User: A methionine among nonpolar neighbors marks the site on this target, an MPN domain-containing protein from Weissella.

Target: MTRTEHLIEEYQKQLGYYPQEECWIIFLNSQMNVLGRQLIARGDLTHVTVHPRDVFRGAVAINAYCFIILHNHPSGNKTPSMADLRVARQLMVCGEIMQIHLCDFWILTAHDHYSFHEQGILKKQ

Starting binder: MSERQREIAKRLARALLEALREGDEDFAFFLADLMAQLFGDSGDPNFPDFFTEEEIESLREVLGDDEEIISFLFRRR

Predicted structure:
Amino acid sequence: MTRTEHLIEEYQKQLGYYPQEECWIIFLNSQMNVLGRQLIARGDLTHVTVHPRDVFRGAVAINAYCFIILHNHPSGNKTPSMADLRVARQLMVCGEIMQIHLCDFWILTAHDHYSFHEQGILKKQ
Amino acid sequence: MSERQREIAKRLARALLEALREGDEDFAFFLADLMAQLFGDSGDPNFPDFFTEEEIESLREVLGDDEEIISFLFRRR
């Protein structure tokens, strides 16, 4: 089992049945070791969006090479929303400029997950 | 400020100047704000000087009266 598969299982156990949305960042070094983890949003804070500055401030402070962003969908629907797609695009653009890459974006449900990397969404031409 | 942080600041500054040259004032403002939020509190007296006087004046026009960003960008001038 790969390191990313272990992380998916860990967060799926934590969030898969959780009734509120939580959005987390996992900061990684170049060897894909976890440097830190940060909760950046919770559903009872519905007016709080994921801002690139909050992500990259953490990434710079911990000297991350790349990061994974994730959140759960309590509905059980793993399909990304339009807001999810916009956040991913913003993080990709900023990541390319700063060379702190969005490694993956996960949407977690109790029984399944959606990986933006696996679906080819994070490729930029 | 570490060498990597200086490189990140340099990359952001280059992207900001490119956005200005292309006339993309909204993206230029976004990048300037991001740069100020990431590095504005560093306190590093040797923060690299990436801008000419002409470039600074162009940035002032885009940034307007945002005191935090302006103070960060011009504290060495």

How do they meet?

Reply: The minibinder's first two helices cover the target's Met98, Ile97, Phe56 and Val60, with the target's Arg53, Arg57 and Asn63 alongside. Every structure and outcome here is a computed prediction, with nothing measured in a lab. Each step mutates the reference, the best binder so far.

User: In the binder's second helix, Leu34 touches the target's Arg53, and Leu38 its Phe56 and Arg57. Are Leu34 to Val and Leu38 to Val worth it?

Reply: Probably, yes. A gain in binding is predicted, and this becomes the reference. Val34 keeps Arg53, Val38 meets Phe56 and Val60, and the binder's Phe30 reaches the target's Gln90. Shorter side chains may seat the helix better, though neither mutation is tested alone.

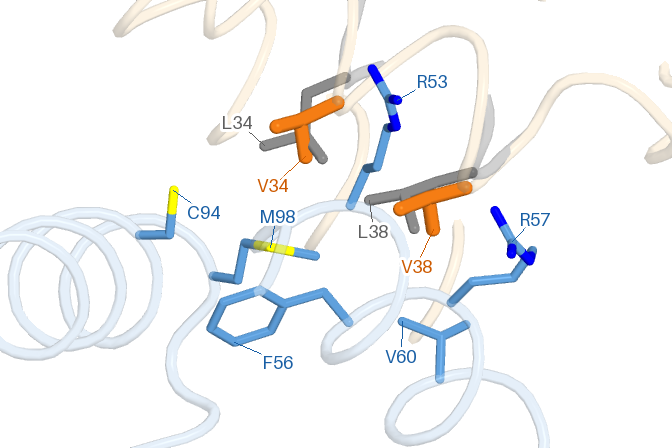
Leu34 to Val and Leu38 to Val near the target's Arg53, Phe56 and Val60, with old side chains gray, new ones orange and target residues blue. Here and below, any dashes link polar atoms that lie close in one sampled model; only those that persist from model to model count as bonds in the text.

User: What are Arg4 to Leu, Ile8 to Tyr and Phe30 to Tyr likely to do? In the first helix, Arg4 hydrogen-bonds to the target's Asn63 and Ala64 backbone, and Ile8 touches its Met98 and Ile100. Phe30 meets its Pro52, Gln90 and Cys94.

Reply: Likely diminish binding greatly. No reliable complex emerges. Lost hydrogen bonds or crowding by the tyrosines could be responsible.

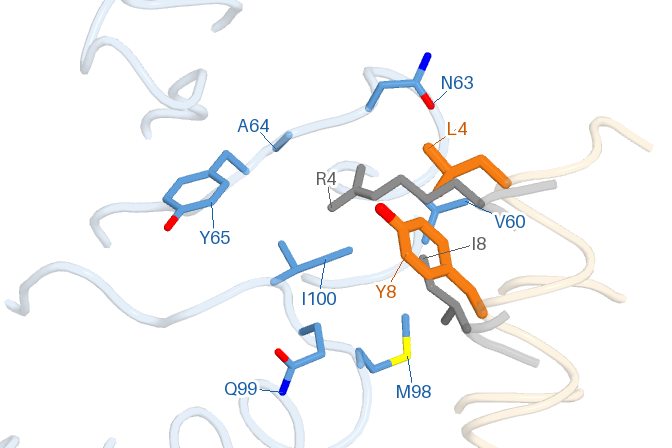
Arg4 to Leu and Ile8 to Tyr near the target's Asn63, Ala64 and Met98.

User: Which direction does binding move with Arg4 to Tyr alone, given those bonds to Asn63 and Ala64?

Reply: Downward, in the prediction. Tyrosine keeps the Ala64 bond and touches the target's Val60 and Asn63, but no longer hydrogen-bonds to Asn63. The binder's Arg11 also loses its bonds to the target's Glu96 and Ile97 backbone. Arginine's flexible reach and multiple donors probably suit this loop better.

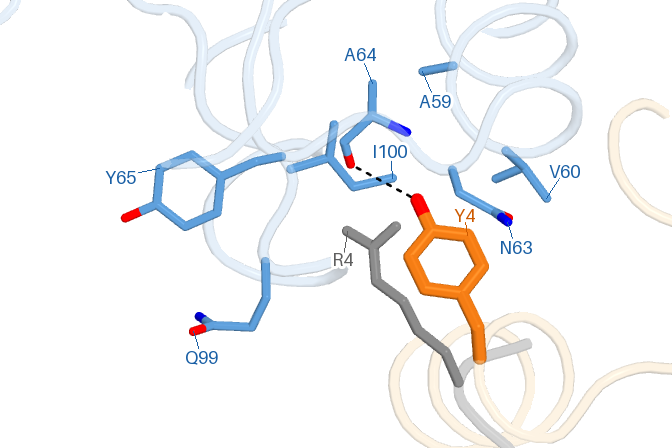
Arg4 to Tyr beside the target's Val60, Asn63 and Ala64.

User: Are Arg4 to Met and Phe27 to Met likely to strengthen binding? Arg4 holds that same loop, and Phe27 touches the target's Val93.

Reply: No, they probably weaken it severely, and the binder's placement becomes uncertain. Methionine cannot supply arginine's hydrogen bonds, though either mutation may contribute.

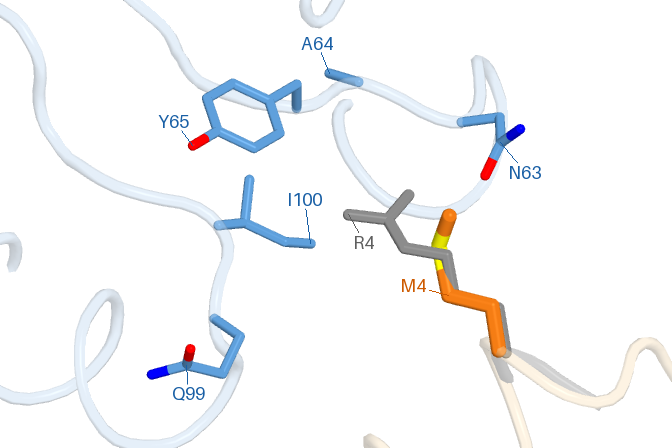
Arg4 to Met, laid onto the reference pose, near the target's Asn63 and Ala64.

User: Asp33 forms a salt bridge with the target's Arg53. How does Asp33 to Asn look?

Reply: Poor; predicted binding deteriorates. Asn33 only grazes Arg53, while the binder's Val34 loses Arg53 and its Phe30 loses Gln90. The shape is similar, so the missing charge is the likely cause.

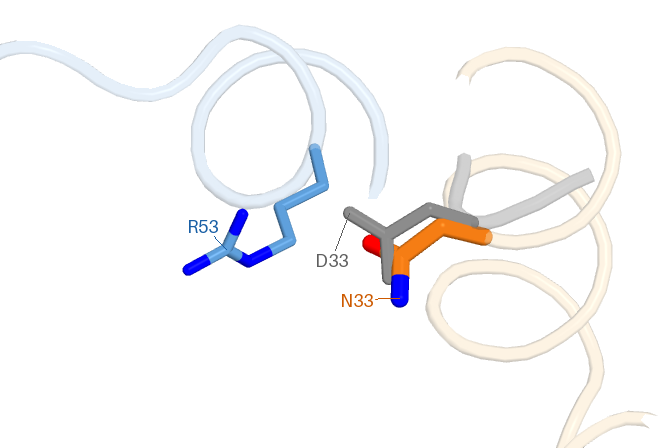
Asp33 to Asn beside the target's Arg53.

User: Arg11 bonds to the target's Glu96 and Ile97 backbone and touches Ile97 and Gln99; Val38 meets its Phe56 and Val60. Explain briefly how Arg11 to His and Val38 to His change binding.

Reply: They erode predicted binding badly, leaving no dependable arrangement. Histidine may be too short at 11, too polar and bulky at 38, or both.

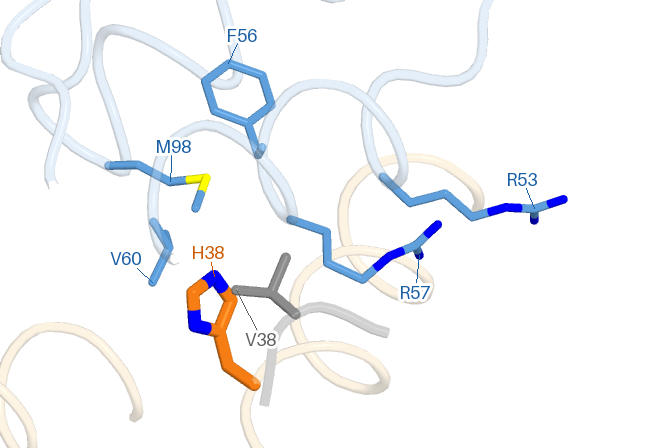
Val38 to His, laid onto the reference pose, near the target's Phe56 and Val60.

User: Ile8 rests against the target's Met98 and Ile100, and Asp33 pairs with its Arg53. Are Ile8 to Phe and Asp33 to Glu worth it?

Reply: Probably not; binding is predicted to fall steeply, with no convincing fit. Glutamate keeps the charge, so the ring's bulk or the acid's extra length may be the trouble.

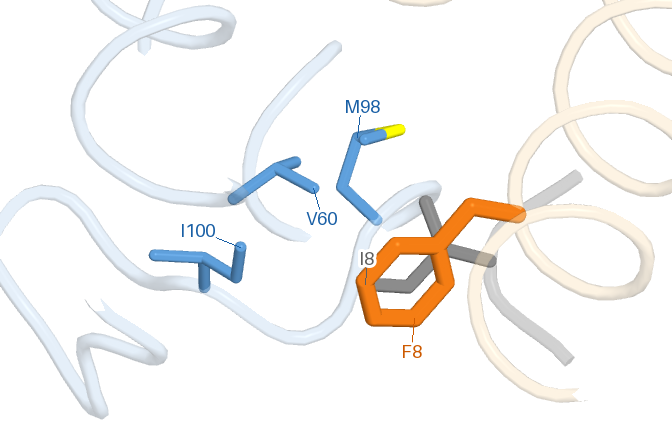
Ile8 to Phe near the target's Val60, Met98 and Ile100.

User: Leu31 touches the target's Ile97. What's Leu31 to Phe likely to do?

Reply: Likely diminish binding sharply. The ring keeps Ile97 and adds the target's Val93, while the binder's Phe30 loses Gln90. Its bulk may shift the helix, but the contacts hardly explain so large a drop.

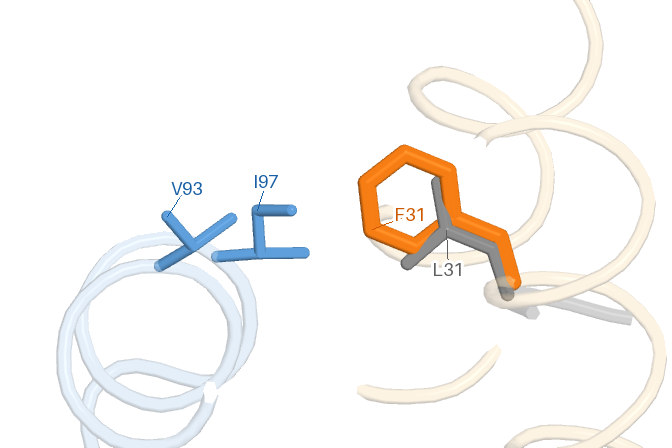
Leu31 to Phe beside the target's Val93 and Ile97.

User: Gln37 touches the target's Arg53 and hydrogen-bonds to its Arg57. Which direction does binding move with Gln37 to His?

Reply: Upward, by prediction, so His37 joins the reference. It keeps Arg53 but drops the Arg57 bond. The binder's Val34 gains the target's Cys94, and its Arg11 loses the Glu96 bond. A flat ring may lie well against arginine, though these contacts leave the gain largely unexplained.

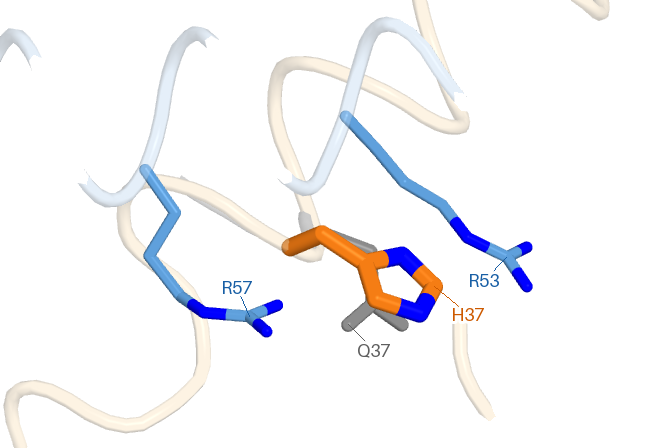
Gln37 to His beside the target's Arg53 and Arg57.

User: Are Arg4 to Ile, Leu31 to Ala and His37 to Tyr likely to strengthen binding? The old residues meet the target's Asn63 loop, Ile97 and Arg53, respectively.

Reply: No, they probably weaken it greatly. The binder finds no trustworthy position. Losing both hydrogen bonding and nonpolar coverage could explain that, and tyrosine's share is unknown.

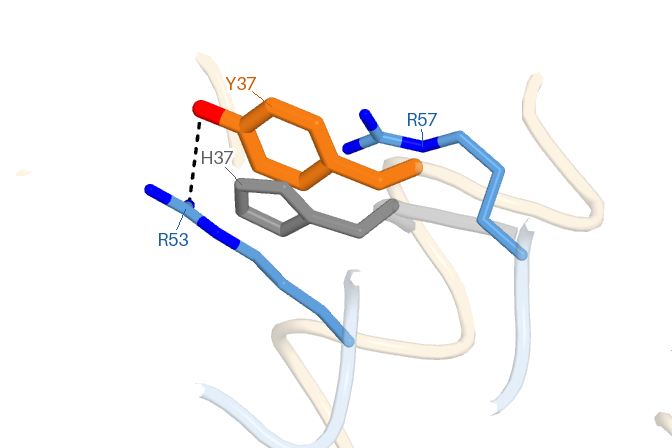
His37 to Tyr near the target's Arg53 and Arg57.

User: How do Phe30 to His, Leu31 to Ala and Asp33 to Asn look? Phe30 covers the target's Pro52, Gln90 and Cys94, Leu31 its Ile97, and Asp33 pairs with its Arg53.

Reply: Very poor; predicted binding collapses, and the docking is unresolved. Asn33 is already unfavorable alone, and thinning the nonpolar face probably compounds it.

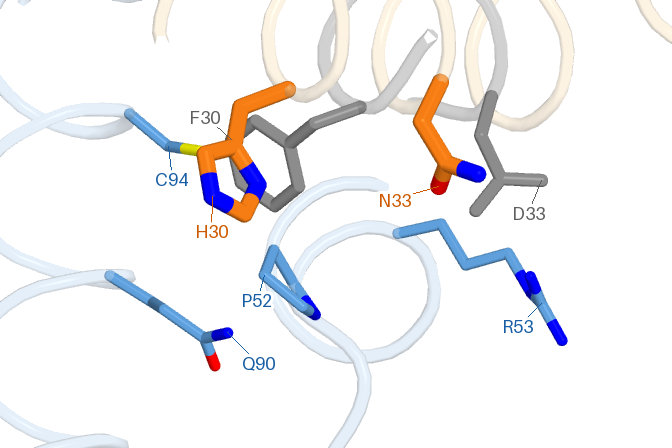
Phe30 to His and Asp33 to Asn near the target's Pro52, Arg53, Gln90 and Cys94.

User: Explain briefly how Phe30 to Leu, Phe50 to Leu and Ser71 to Ala change binding. Phe30 has those same partners; Phe50, in a loop, and Ser71, in the fourth helix, have no lasting target contact.

Reply: They boost predicted binding, and all enter the reference. Leu30 keeps its partners, and Leu50 and Ala71 stay off the interface. The binder's Asp33 now also nestles against Arg53, and its Val34 trades the target's Cys94 for Pro52 and Met98. A smaller nonpolar residue at 30 may allow a snugger fit, but the other mutations could help through the fold.

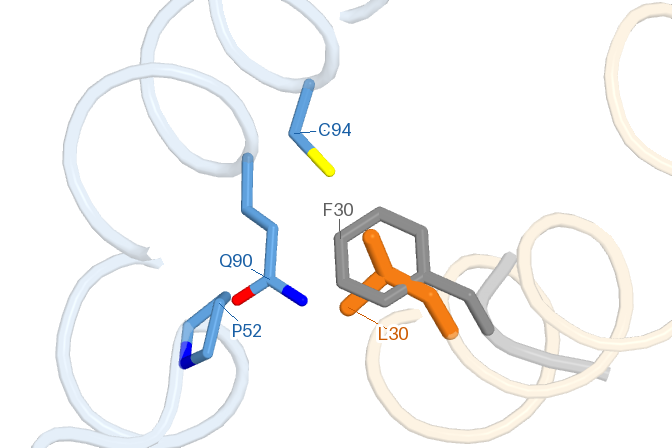
Phe30 to Leu beside the target's Pro52, Gln90 and Cys94.

User: Ile8 touches the target's Met98, and Leu31 its Ile97. Are Ile8 to Leu and Leu31 to Ile worth it?

Reply: Probably not; a large loss of binding is predicted. Leu8 keeps Met98, but Ile31 scarcely reaches Ile97. The binder's Arg4 and Arg11 lose the target's Gln99, and its Val34 loses Met98. Size is unchanged, so branching seems to matter at one or both positions.

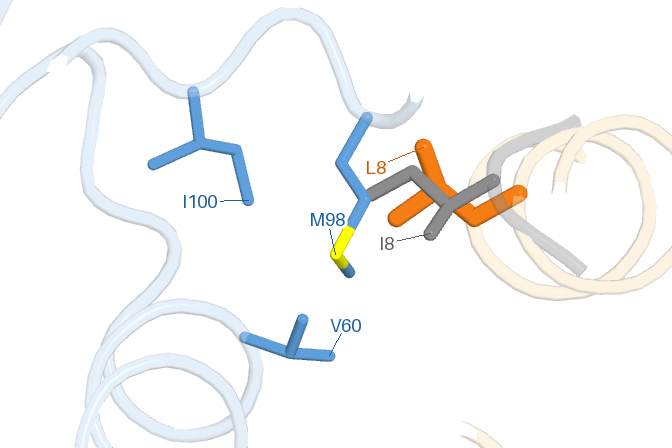
Ile8 to Leu near the target's Val60, Met98 and Ile100.

User: Lys10 and Ala36 make no steady target contact. What are Lys10 to Arg and Ala36 to Tyr likely to do?

Reply: Likely next to nothing for binding, so the reference stands. The binder's Arg11 regains its bond to the target's Glu96 backbone, but neither new side chain engages the target, which probably explains the tie.

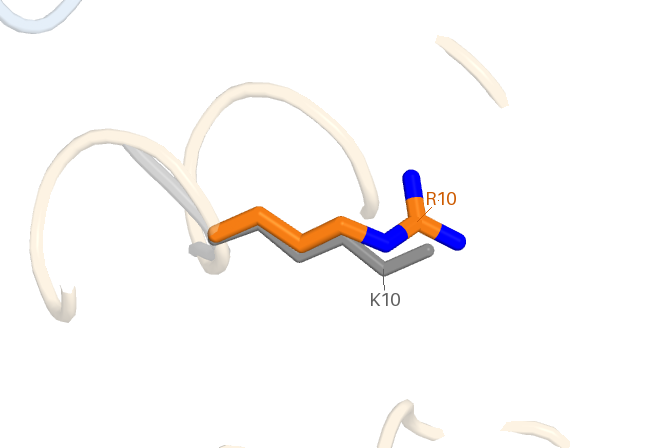
Lys10 to Arg, with no target residue close enough to draw.

User: Leu20, in the first helix, also lacks a steady target contact. Which direction does binding move with Leu20 to Ile?

Reply: Nowhere; the prediction stays about flat, and Leu20 remains. Isoleucine stays off the interface too, and the fold presumably tolerates it.

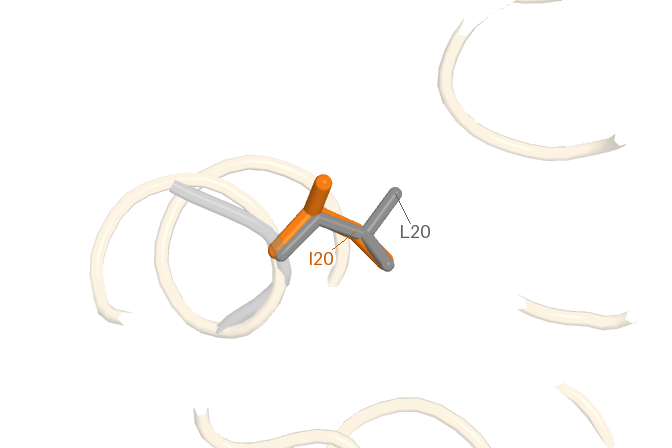
Leu20 to Ile, with no target residue nearby.

User: Phe27 touches the target's Val93 and Ile97. Is Phe27 to Leu likely to strengthen binding?

Reply: No, it is probably neutral, and Phe27 stays. Leucine merely brushes Val93, which suggests the ring's contacts add little.

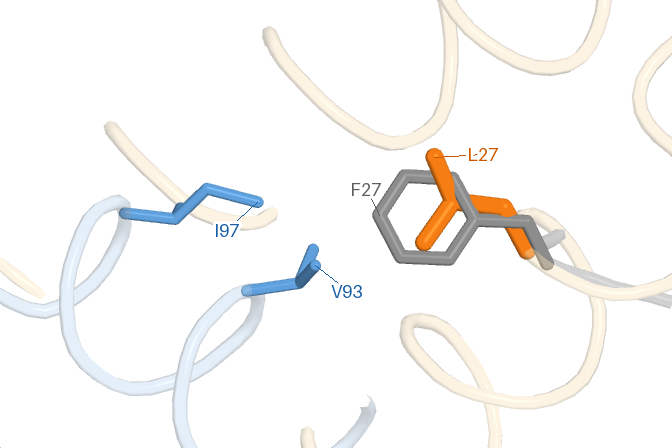
Phe27 to Leu beside the target's Val93 and Ile97.

User: How do Arg4 to Lys, Leu12 to Val and Leu31 to Phe look? Arg4 now bonds to the target's Asn63 and the backbone of Ala64 and Gln99. Leu12 touches its Ile97 and Met98, and Leu31 its Ile97.

Reply: Poor; predicted binding deteriorates. Lys4 keeps only Asn63 and Val12 only Met98, while Phe31 spreads over the target's Val93, Cys94 and Ile97. Charge alone may not replace arginine's bonding, but Phe31 is also unfavorable by itself.

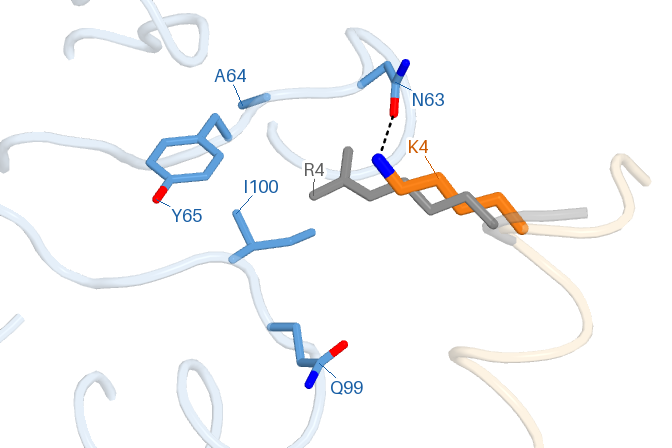
Arg4 to Lys near the target's Asn63, Ala64 and Gln99.

User: Explain briefly how Leu12 to Met, His37 to Arg and Val38 to Thr change binding. Leu12 touches the target's Ile97 and Met98. His37 meets its Arg53 and now has a backbone hydrogen bond with Arg57; Val38 meets its Phe56, Arg57 and Val60.

Reply: They erode predicted binding. Met12 keeps its partners. Arg37 forms a salt bridge with the target's Asp54 but sits near positive Arg57, and Thr38 loses Phe56, which the binder's Val34 picks up. Repulsion and added polarity may outweigh the new bridge.

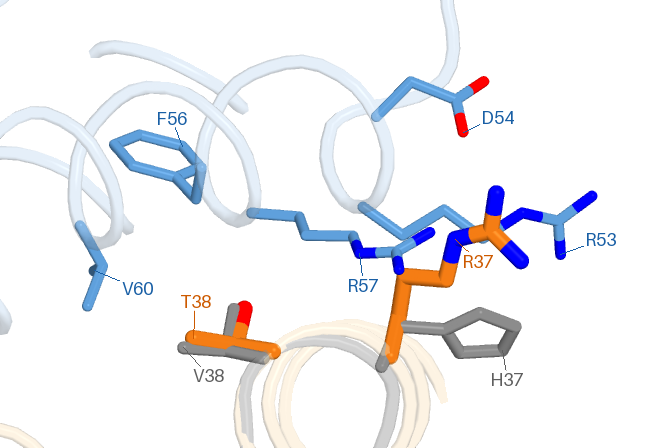
His37 to Arg and Val38 to Thr near the target's Arg53, Asp54, Phe56 and Arg57.

User: Leu12 covers the target's Ile97 and Met98, and Val34 its Pro52 and Met98. Are Leu12 to Val and Val34 to Asp worth it?

Reply: Probably not; predicted binding plunges, and no credible complex forms. Burying a charge against nonpolar residues is a plausible cause, though the shorter Val12 may contribute.

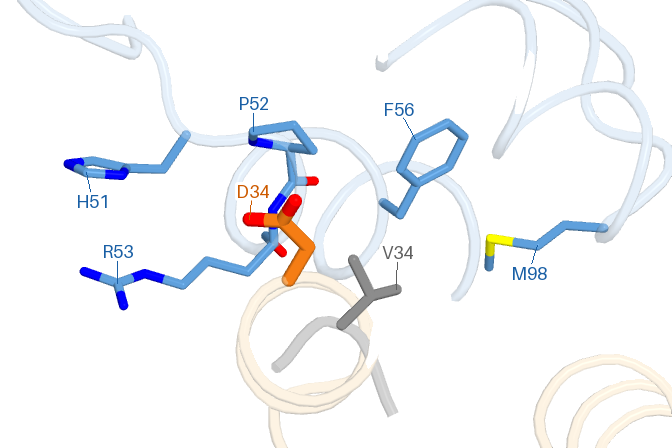
Val34 to Asp, laid onto the reference pose, near the target's Pro52, Phe56 and Met98.

User: Which design comes out best?

Reply: The one carrying Leu30, Val34, His37, Val38, Leu50 and Ala71. It is predicted to bind far better than the start, with a confidently modelled interface.

Final binder: MSERQREIAKRLARALLEALREGDEDFAFLLADVMAHVFGDSGDPNFPDLFTEEEIESLREVLGDDEEIIAFLFRRR

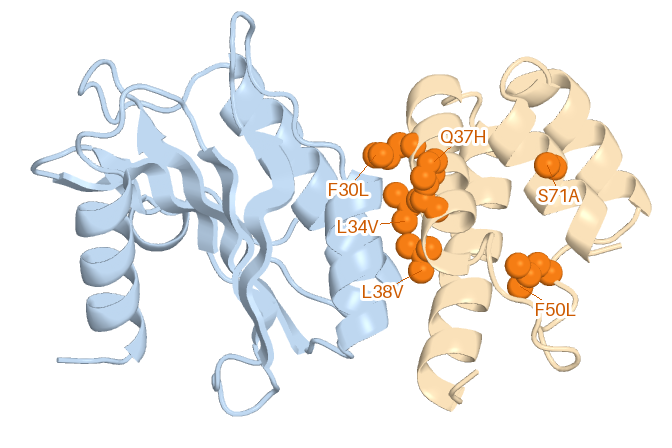
The final complex, with the target pale blue, the binder pale orange and side chains that differ from the start as orange spheres.

User: What does this target want from a binder?

Reply: The predictions favor a compact aliphatic face. The binder's Ile8, Leu12, Ala15 and Leu31 cover the target's Ile97 and Met98. Its Leu30 and Val34 meet Pro52, and its Val38 meets Phe56 and Val60.

Around that face, they favor arginine at binder positions 4 and 11 for hydrogen bonds to the target's backbone, and aspartate at 33 and histidine at 37 beside the target's Arg53. Positions 10, 20, 27 and 36 tolerate the swaps tried.

Single mutations argue against tyrosine at 4, phenylalanine at 31 and removing the charge at 33. Combined mutations suggest, less firmly, avoiding other replacements at 4, rings at 8, polar groups at 30, 34 or 38, and a positive charge near the target's Arg57.